# A two-helix minibinder against a Microbacterium XRE family regulator

The target's only tryptophan sits on a strand at the binding site, where leucines and valines mingle with charged side chains, flanked by loops and helices. This target is an XRE family transcriptional regulator from Microbacterium, and its partner here was a 64-residue minibinder with two helices.

Target sequence: MSEDQGAAAAIGAAVRAHRRERGLSMRDLAARIGTSQPFVSNIENGRIFPSLRTLTLLAEALDVSSDRLLPAPERVDSLNVDAFPRAPGEAATRRVLAAPGRVLQTRRLELAAGELEPRPHTHPGEEVVRVVRGSATLLRESEPPRPLPASESLWITGTTPHRLRAGEQGALVLIVASGAGEEAHS

Starting binder: MSEEEKEEIREILILYSLVMPRILKKFEDVVKKGGEGSEEKQEKLEKEFRKVAKEFMEIKNLLN

Co-folded model of the target and the binder:
Amino acid sequence: MSEDQGAAAAIGAAVRAHRRERGLSMRDLAARIGTSQPFVSNIENGRIFPSLRTLTLLAEALDVSSDRLLPAPERVDSLNVDAFPRAPGEAATRRVLAAPGRVLQTRRLELAAGELEPRPHTHPGEEVVRVVRGSATLLRESEPPRPLPASESLWITGTTPHRLRAGEQGALVLIVASGAGEEAHS
Amino acid sequence: MSEEEKEEIREILILYSLVMPRILKKFEDVVKKGGEGSEEKQEKLEKEFRKVAKEFMEIKNLLN
Repeated sequence: MSEDQGAAAAIGAAVRAHRRERGLSMRDLAARIGTSQPFVSNIENGRIFPSLRTLTLLAEALDVSSDRLLPAPERVDSLNVDAFPRAPGEAATRRVLAAPGRVLQTRRLELAAGELEPRPHTHPGEEVVRVVRGSATLLRESEPPRPLPASESLWITGTTPHRLRAGEQGALVLIVASGAGEEAHS
Repeated sequence: MSEEEKEEIREILILYSLVMPRILKKFEDVVKKGGEGSEEKQEKLEKEFRKVAKEFMEIKNLLN
């Protein structure tokens, strides 16, 4: 089973759940978005991976935020997980981050207590920064320092030079570039 | 896989779950703005979304 089918199934399950919560038949939902009942059925059963335009229409018809229809960590069916090659002693997160064919640039940054990244970074487009353990402060040119406690995520403009300083207990930080995550100018 | 490693993978999944709605918001903004190049931008966002959703599922499958 391809991962496209798994993602389509997760989206379809969310659509079905919200449709039922509103008391709508599949025919009712189809009428609301200007399509056929078989098309809605195919989405709900994971046979079609809906376009972003279709997701927008569904969210409007179901009166929910569009993100409620998207895959989430707790809604995914179990599948066989030994798909990634391993190096001996390599942490699973490094294998995930280094897997071939990733479209998102993801960095794992581990900073010792009080450590400041030695150089500012830039990246085309946007980044989301998330502190997994400890705490950090985001430093950007011409902006006040922005504290980031554990479990906090922040979207930033990647083209503004930025770097992190870890708090007193260090920091583990994950950073994902979105949209224009193509390689930086070199 | 250790429990610490599973927690870090869940954190990666949380990040991916933030990216997908961001792409959708960008798509909505492109549609509202319209103009020259709107369809090309929409197509790029559609492709990006599908790839990110696929990656999310690949990573999620590691937890089972």

All structures and outcomes described here were computed, and none was measured. Each design was compared with the template, the best design up to that point. Mutated residues belong to the binder, and the residues they touch belong to the target.

## Isoleucine at 8

The first design put isoleucine in place of Glu8, on the first helix. The glutamate had formed salt bridges with Arg108 and Arg133, hydrogen-bonded to Thr93 and touched Leu172. The modelled interface improved, and this became the template. Ile8 lay against Phe84 and Leu174, suggesting that nonpolar packing could more than repay the lost charge pairs.

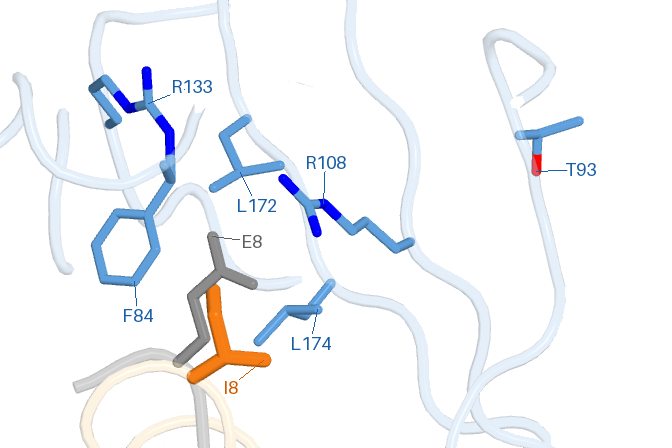
Isoleucine (new, orange) in place of Glu8 (old, gray), with target residues including Phe84, Arg108 and Leu174 in blue. Here and below, any dashes link polar atoms that lie close in one sampled model; the text goes by what most predictions agree on, which may be fewer bonds.

## Glycine at 7, valine at 15, methionine at 17

Glycine went in place of Glu7, which touched Leu79; valine in place of Leu15, which nestled among Val128, Arg130, Leu174 and Val176; and methionine in place of Ser17, which grazed Pro71 and Pro73. The predicted effect was strongly negative. Met17 met Pro71, Gly7 made little contact, and Val15 reached only Thr106 and Val176. An underfilled pocket at 15 is a plausible cause, although glycine also tends to destabilize helices.

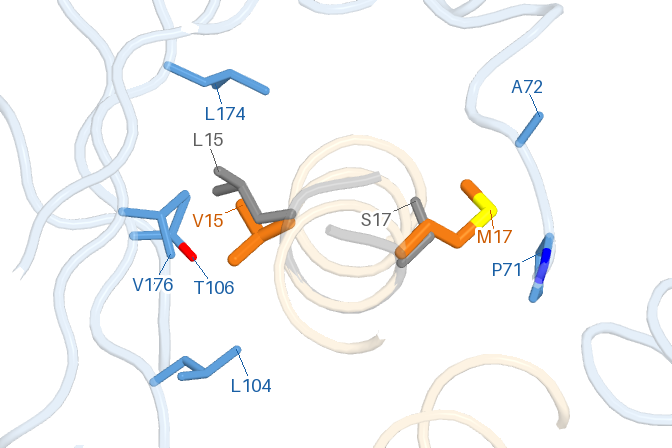
Valine in place of Leu15 and methionine in place of Ser17, near target Pro71, Thr106 and Val176, with the old binder overlaid on the new pose.

## Lysine at 48

On the second helix, lysine was tried in place of Glu48, which only brushed Ser178. The design came out behind in the prediction. Lys48 reached Gly179, but on the other helix, binder Ile12 lost Leu97 and Leu174. The charge reversal may have disturbed packing indirectly.

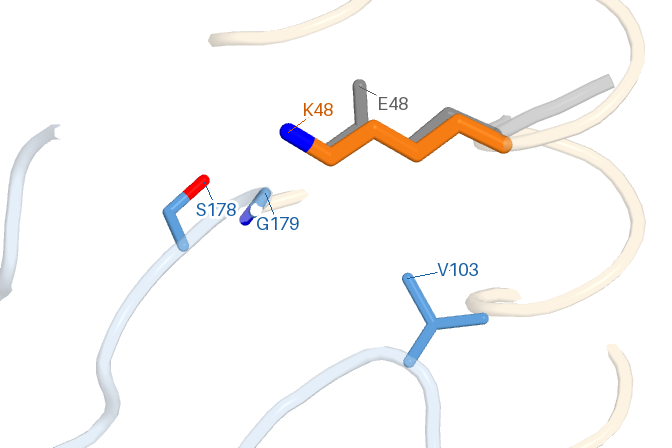
Lysine in place of Glu48, beside target Ser178 and Gly179.

## Phenylalanine at 13, glutamate at 24

This design had phenylalanine in place of Leu13, a neighbor of Pro73, and glutamate in place of Leu24, which rested on Leu52 and Ser66. The pair was predicted to be harmless, without bringing a gain, and the template stood. Phe13 kept Pro73 and added Leu79. Glu24 kept both partners, reached Leu70 and hydrogen-bonded to Ser66, which may have helped accommodate its charge.

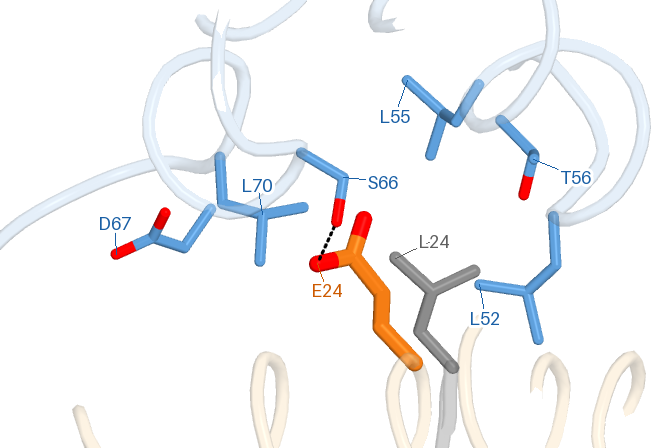
Glutamate in place of Leu24, among target Leu52, Ser66 and Leu70.

## Phenylalanine at 50, arginine at 58

Phenylalanine was put in place of Arg50, which leaned on the target's Phe49, and arginine in place of Glu58, which paired with Arg102 but lay close to the like-charged Glu3. The result was far inferior by the score. Phe50 kept the same partner, while Arg58 touched Glu3 and hydrogen-bonded to the Pro100 backbone. Losing the Arg102 salt bridge may have mattered, but the two mutations were not separated.

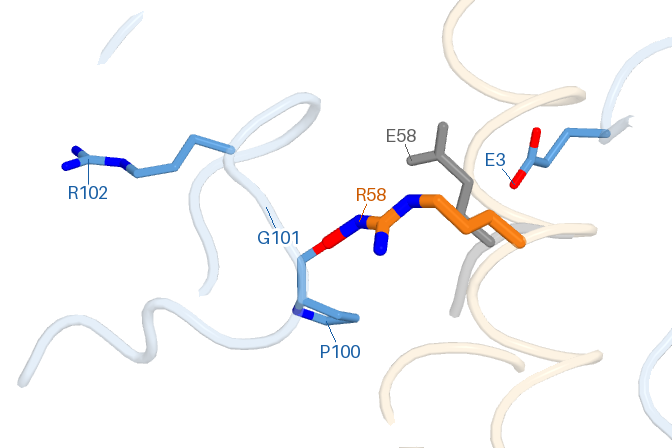
Arginine in place of Glu58, near target Glu3, Pro100 and Arg102.

## Isoleucine at 45

Isoleucine in place of Leu45 altered a residue that scarcely reached the target's Leu52. The mutation was predicted to be harmful. Ile45 was equally peripheral, so its contacts offered no explanation, though binder Lys26 lost its salt bridge to Glu126. Branching near the backbone may have suited the helix less well.

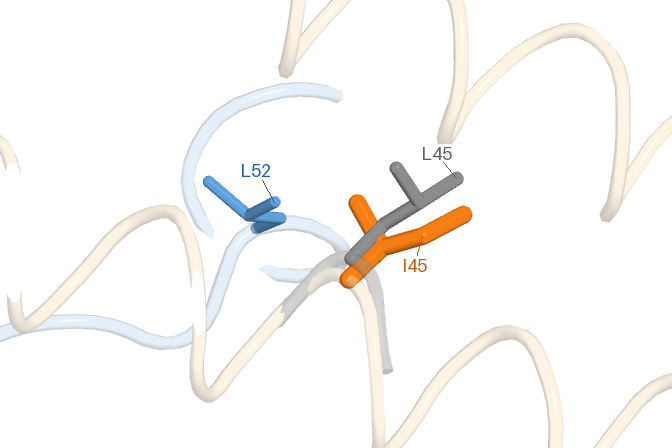
Isoleucine in place of Leu45, next to target Leu52.

## Glutamate at 8 and 57, tyrosine at 60

Glutamate returned in place of Ile8, which contacted Phe84 and Leu174. With it came glutamate in place of Met57, which covered Glu3, Gly6 and Ala7, and tyrosine in place of Lys60, which skimmed Ala72. The prediction was essentially level, and the template was retained. In a shifted pose, Glu8 regained Arg108 and Thr93, while Glu57 and Tyr60 hydrogen-bonded to backbone near the target's N-terminus. Those bonds may have offset the loss of the isoleucine.

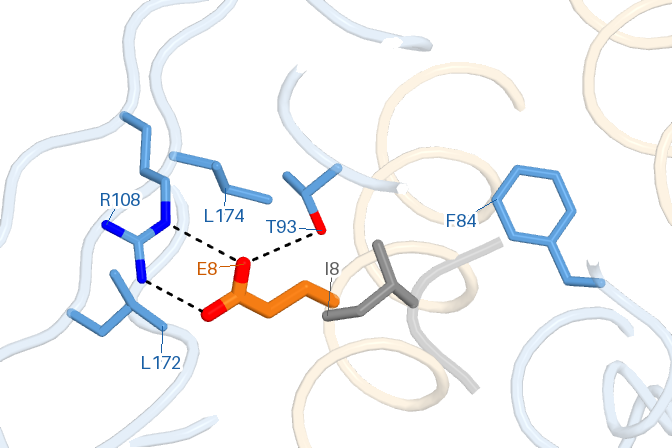
Glutamate in place of Ile8, with target Phe84, Thr93, Arg108 and Leu174.

## Arginine at 13

Arginine alone went in place of Leu13, the residue lying against Pro73. The modelled interface deteriorated sharply. Arg13 found no stable partner, and binder Ile8 and Ile12 both lost Leu174. Since phenylalanine had been tolerated, the position probably needed a nonpolar surface to set against the proline ring.

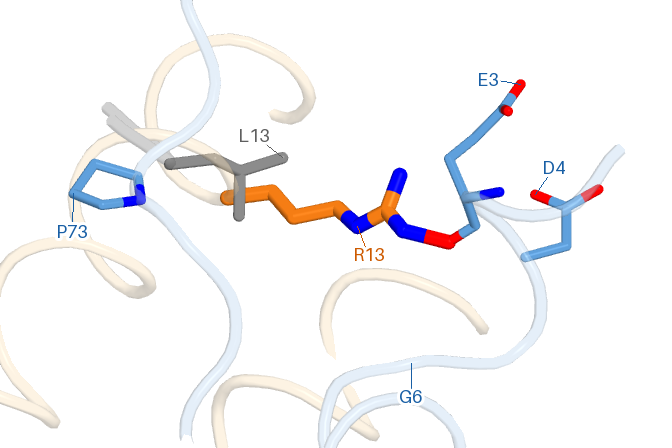
Arginine in place of Leu13, with target Pro73, Glu3 and Asp4.

## Glutamate at 15, alanine at 54

Here glutamate stood in place of Leu15, in the pocket of Val128, Arg130, Leu174 and Val176, and alanine in place of Lys54, which touched Glu3 and Asp4. The design fell far behind in the prediction. Ala54 kept only Glu3, and Glu15 lost Leu174 without forming a salt bridge to Arg130. Burying a carboxylate among valines was probably costly, although the lysine's removal could have contributed.

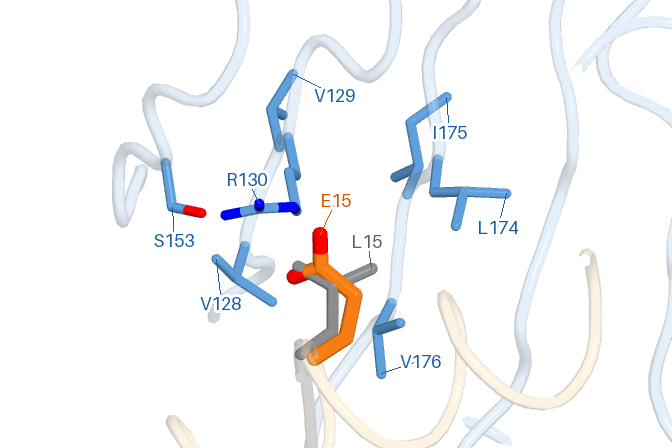
Glutamate in place of Leu15, among target Val128, Arg130, Leu174 and Val176.

## Aspartate at 48, tyrosine at 56

Aspartate was placed at 48, in place of the glutamate bordering Ser178, along with tyrosine in place of Phe56, which lay across Pro71, Ala72 and Pro73. The predicted effect was negative. Tyr56 kept all three partners and hydrogen-bonded to the Ala72 backbone, while Asp48 hardly reached Ala180. These contacts did not explain the decline, but binder Ile12 lost Leu97, as it had with lysine at 48.

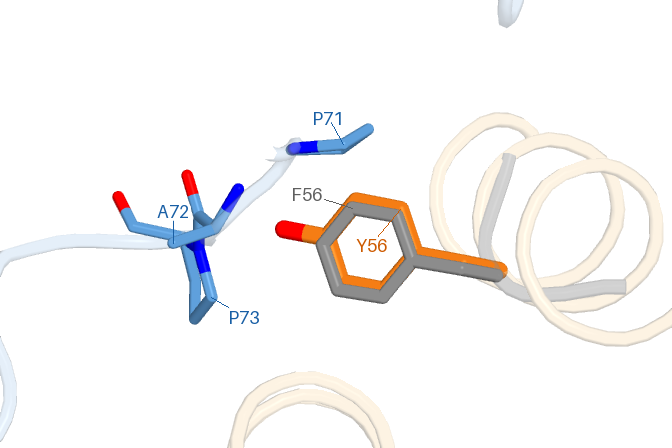
Tyrosine in place of Phe56, over target Pro71, Ala72 and Pro73.

## Histidine at 11, valine at 14, tryptophan at 27

Histidine went in place of Glu11, which paired with Arg130 and touched Leu79 and Val132; valine in place of Ile14, which met Val76 and Arg130; and tryptophan in place of Phe27, which lay on Leu52 and Arg53. The combination was predicted to be helpful, and all three were carried forward. His11 hydrogen-bonded to Arg130 and fitted against Val76, Val132 and Leu174. Val14 added Pro73, and Trp27 kept the same partners. A ring able to both pack and hydrogen-bond may have suited this mixed surface, though no mutation could be credited alone.

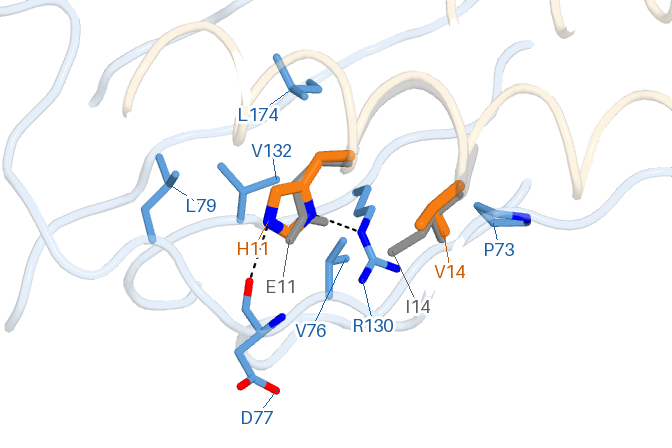
Histidine in place of Glu11 and valine in place of Ile14, near target Pro73, Val76, Arg130 and Val132.

## Alanine at 21, isoleucine at 24

The next design carried alanine in place of Pro21, which pressed on Asp67 and Leu70, and isoleucine in place of Leu24, which touched Leu52 and Ser66. It came out ahead in the prediction and became the template. Ala21 made only faint contact, while Ile24 settled on Ser66 and Leu70. Removing a proline restores a backbone hydrogen-bond donor, so a more regular helix is one possible reason; the isoleucine's share was unknown.

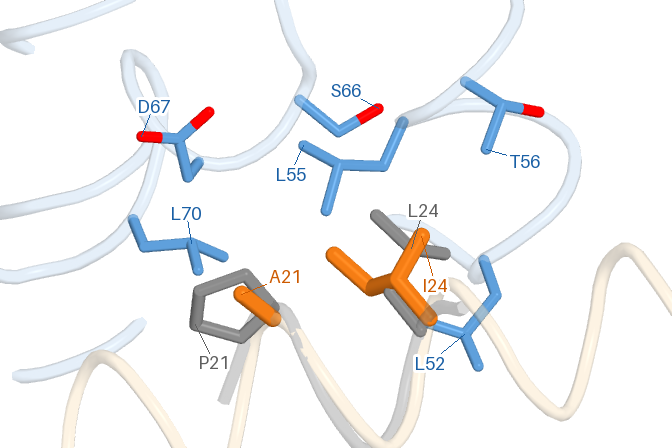
Alanine in place of Pro21 and isoleucine in place of Leu24, beside target Ser66, Asp67 and Leu70.

## Valine at 53, tyrosine at 55

Valine was introduced in place of Ala53, which faced the target's Phe49, and tyrosine in place of Glu55, which touched Arg102 and hydrogen-bonded to the backbone of Val103 and Leu104. The design was inferior by the score. Val53 added Ala7 and Pro71, while Tyr55 kept the Leu104 bond but traded Arg102 and Val103 for Gln105. Losing that grip on the loop may have outweighed the extra packing.

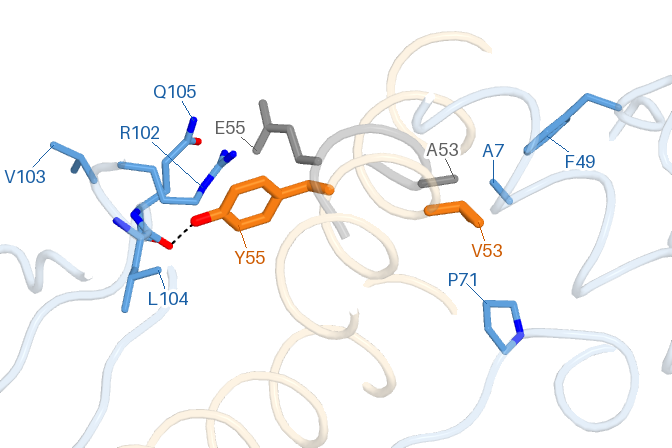
Valine in place of Ala53 and tyrosine in place of Glu55, with target Phe49, Val103, Leu104 and Gln105.

## Glutamine at 57

Glutamine was tested in place of Met57, which spanned Glu3, Gly6 and Ala7. The predicted effect was neutral, and methionine stayed. Gln57 touched only Gly6. Together with the earlier glutamate, this suggested that the methionine's packing was dispensable.

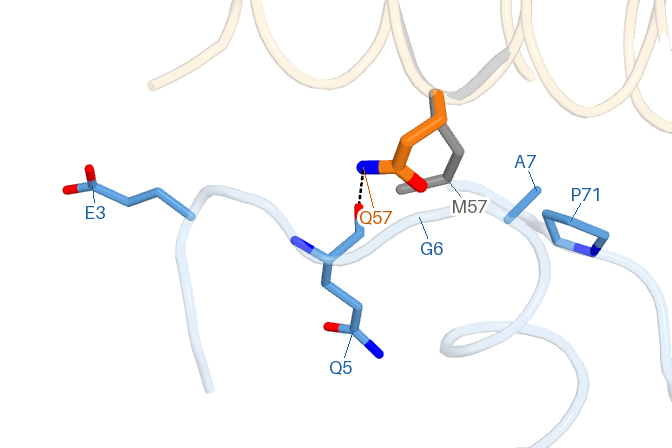
Glutamine in place of Met57, by target Glu3, Gly6 and Ala7.

## Aspartate at 16, methionine at 22, tryptophan at 50

This design put aspartate in place of Tyr16, which covered Leu104 and Val176; methionine in place of Arg22, which paired with Glu126 and lay on Trp155; and tryptophan in place of Arg50, beside the target's Phe49. The modelled interface deteriorated greatly. The pose moved, with Asp16 pairing with Arg102, Met22 keeping Trp155 but losing Glu126, and Trp50 touching Ile11 and Phe49. Uncovering the nonpolar strand residues and breaking the Glu126 bridge were both plausible costs, and this was also another poor result with an aromatic at 50.

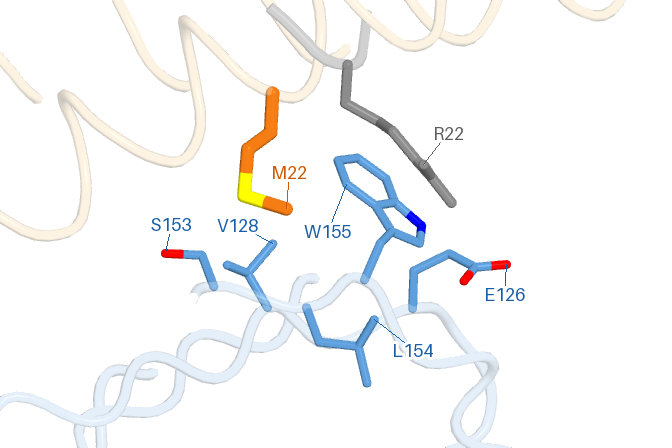
Methionine in place of Arg22, near target Glu126, Val128 and Trp155.

## Aspartate at 4, valine at 12, alanine at 17

Three smaller residues were tried: aspartate in place of Glu4, which touched Phe84; valine in place of Ile12, which contacted Leu97, Thr106 and Leu174; and alanine in place of Ser17, which hydrogen-bonded to the Pro71 backbone. The design was comparable by the score and was not adopted. Asp4 made little contact, Val12 kept Leu97 and Thr106, and Ala17 met Pro73. Modest trimming appeared tolerable here.

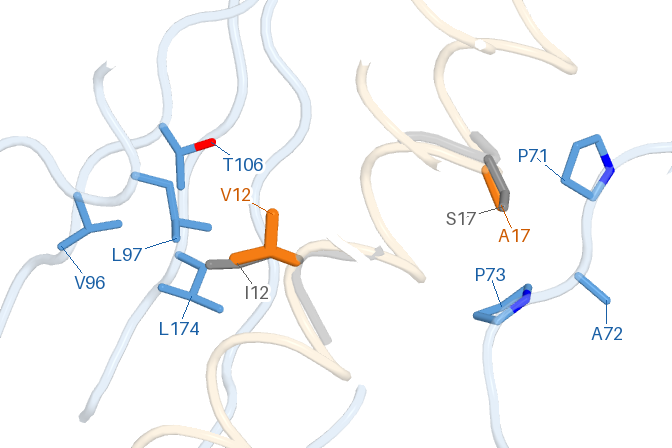
Valine in place of Ile12 and alanine in place of Ser17, with target Pro71, Pro73, Leu97 and Thr106.

## Tyrosine at 46

Tyrosine went in place of Glu46, which touched Ser51 and hydrogen-bonded to the Leu52 backbone. The mutation was predicted to be harmless but no advance, so the template remained. Tyr46 spread along target residues Phe49 to Leu52, bonding to the backbone of Phe49 and Pro50. One backbone anchor may simply have replaced another.

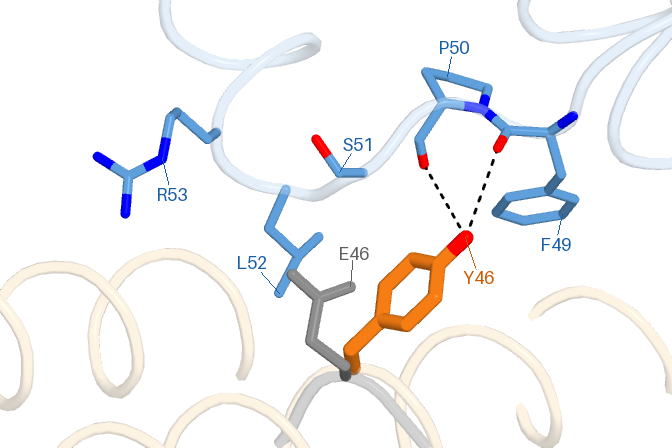
Tyrosine in place of Glu46, along target Phe49, Pro50, Ser51 and Leu52.

## Threonine at 4, proline at 10, leucine at 14

Threonine was set in place of Glu4, next to Phe84; proline in place of Arg10, which grazed Pro73, Arg75 and Val76; and leucine in place of Val14, which touched Pro73, Val76 and Arg130. The modelled interface held about steady, leaving the template unchanged. Thr4 added Val81, Pro10 met Val76, and Leu14 lost Pro73. Small gains and losses probably balanced.

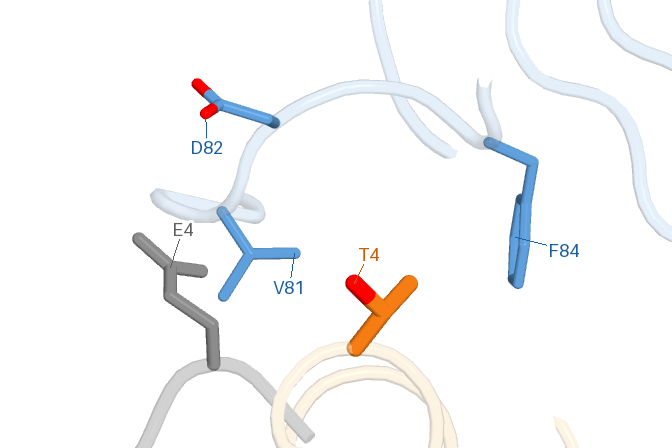
Threonine in place of Glu4, near target Val81 and Phe84, with the old binder overlaid on the new pose.

## What the target wants from a binder

The best design carried Ile8, His11, Val14, Ala21, Ile24 and Trp27. It was far superior to the start by the score, and its interface was predicted with confidence.

Final binder: MSEEEKEIIRHILVLYSLVMARIIKKWEDVVKKGGEGSEEKQEKLEKEFRKVAKEFMEIKNLLN

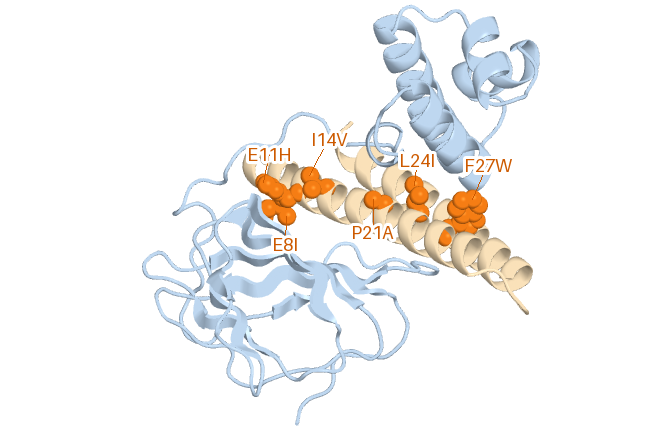
The final complex, with the target pale blue, the binder pale orange and side chains differing from the start shown as orange spheres.

The predictions favored a largely nonpolar face on the binder's first helix. Ile8, Ile12, Leu15 and Tyr16 covered the target's strands around Leu104, Leu174 and Val176, while Leu13 and Val14 met Pro73. Single mutations supported isoleucine over glutamate at 8 and leucine over arginine at 13. Combined mutations pointed to leucine at 15, histidine at 11 beside the target's Arg130, a large aromatic at 27 and alanine rather than proline at 21.

On the second helix, binder Phe49 lay against the target's Phe49, Leu52, Leu55 and Leu70, and binder Phe56 covered the Pro71 loop. Polar anchors completed the modelled interface: binder Arg22 and Lys26 with target Glu126, binder Glu58 with target Arg102, and binder Glu55 with the target backbone at Val103 and Leu104.

The predictions argued against arginine at 13, lysine at 48 and isoleucine at 45. With less certainty, they disfavored shortening or charging 15, an acid at 16, aromatics at 50 and removing the anchors at 22, 55 and 58. Positions 4, 46 and 57 appeared the most accommodating.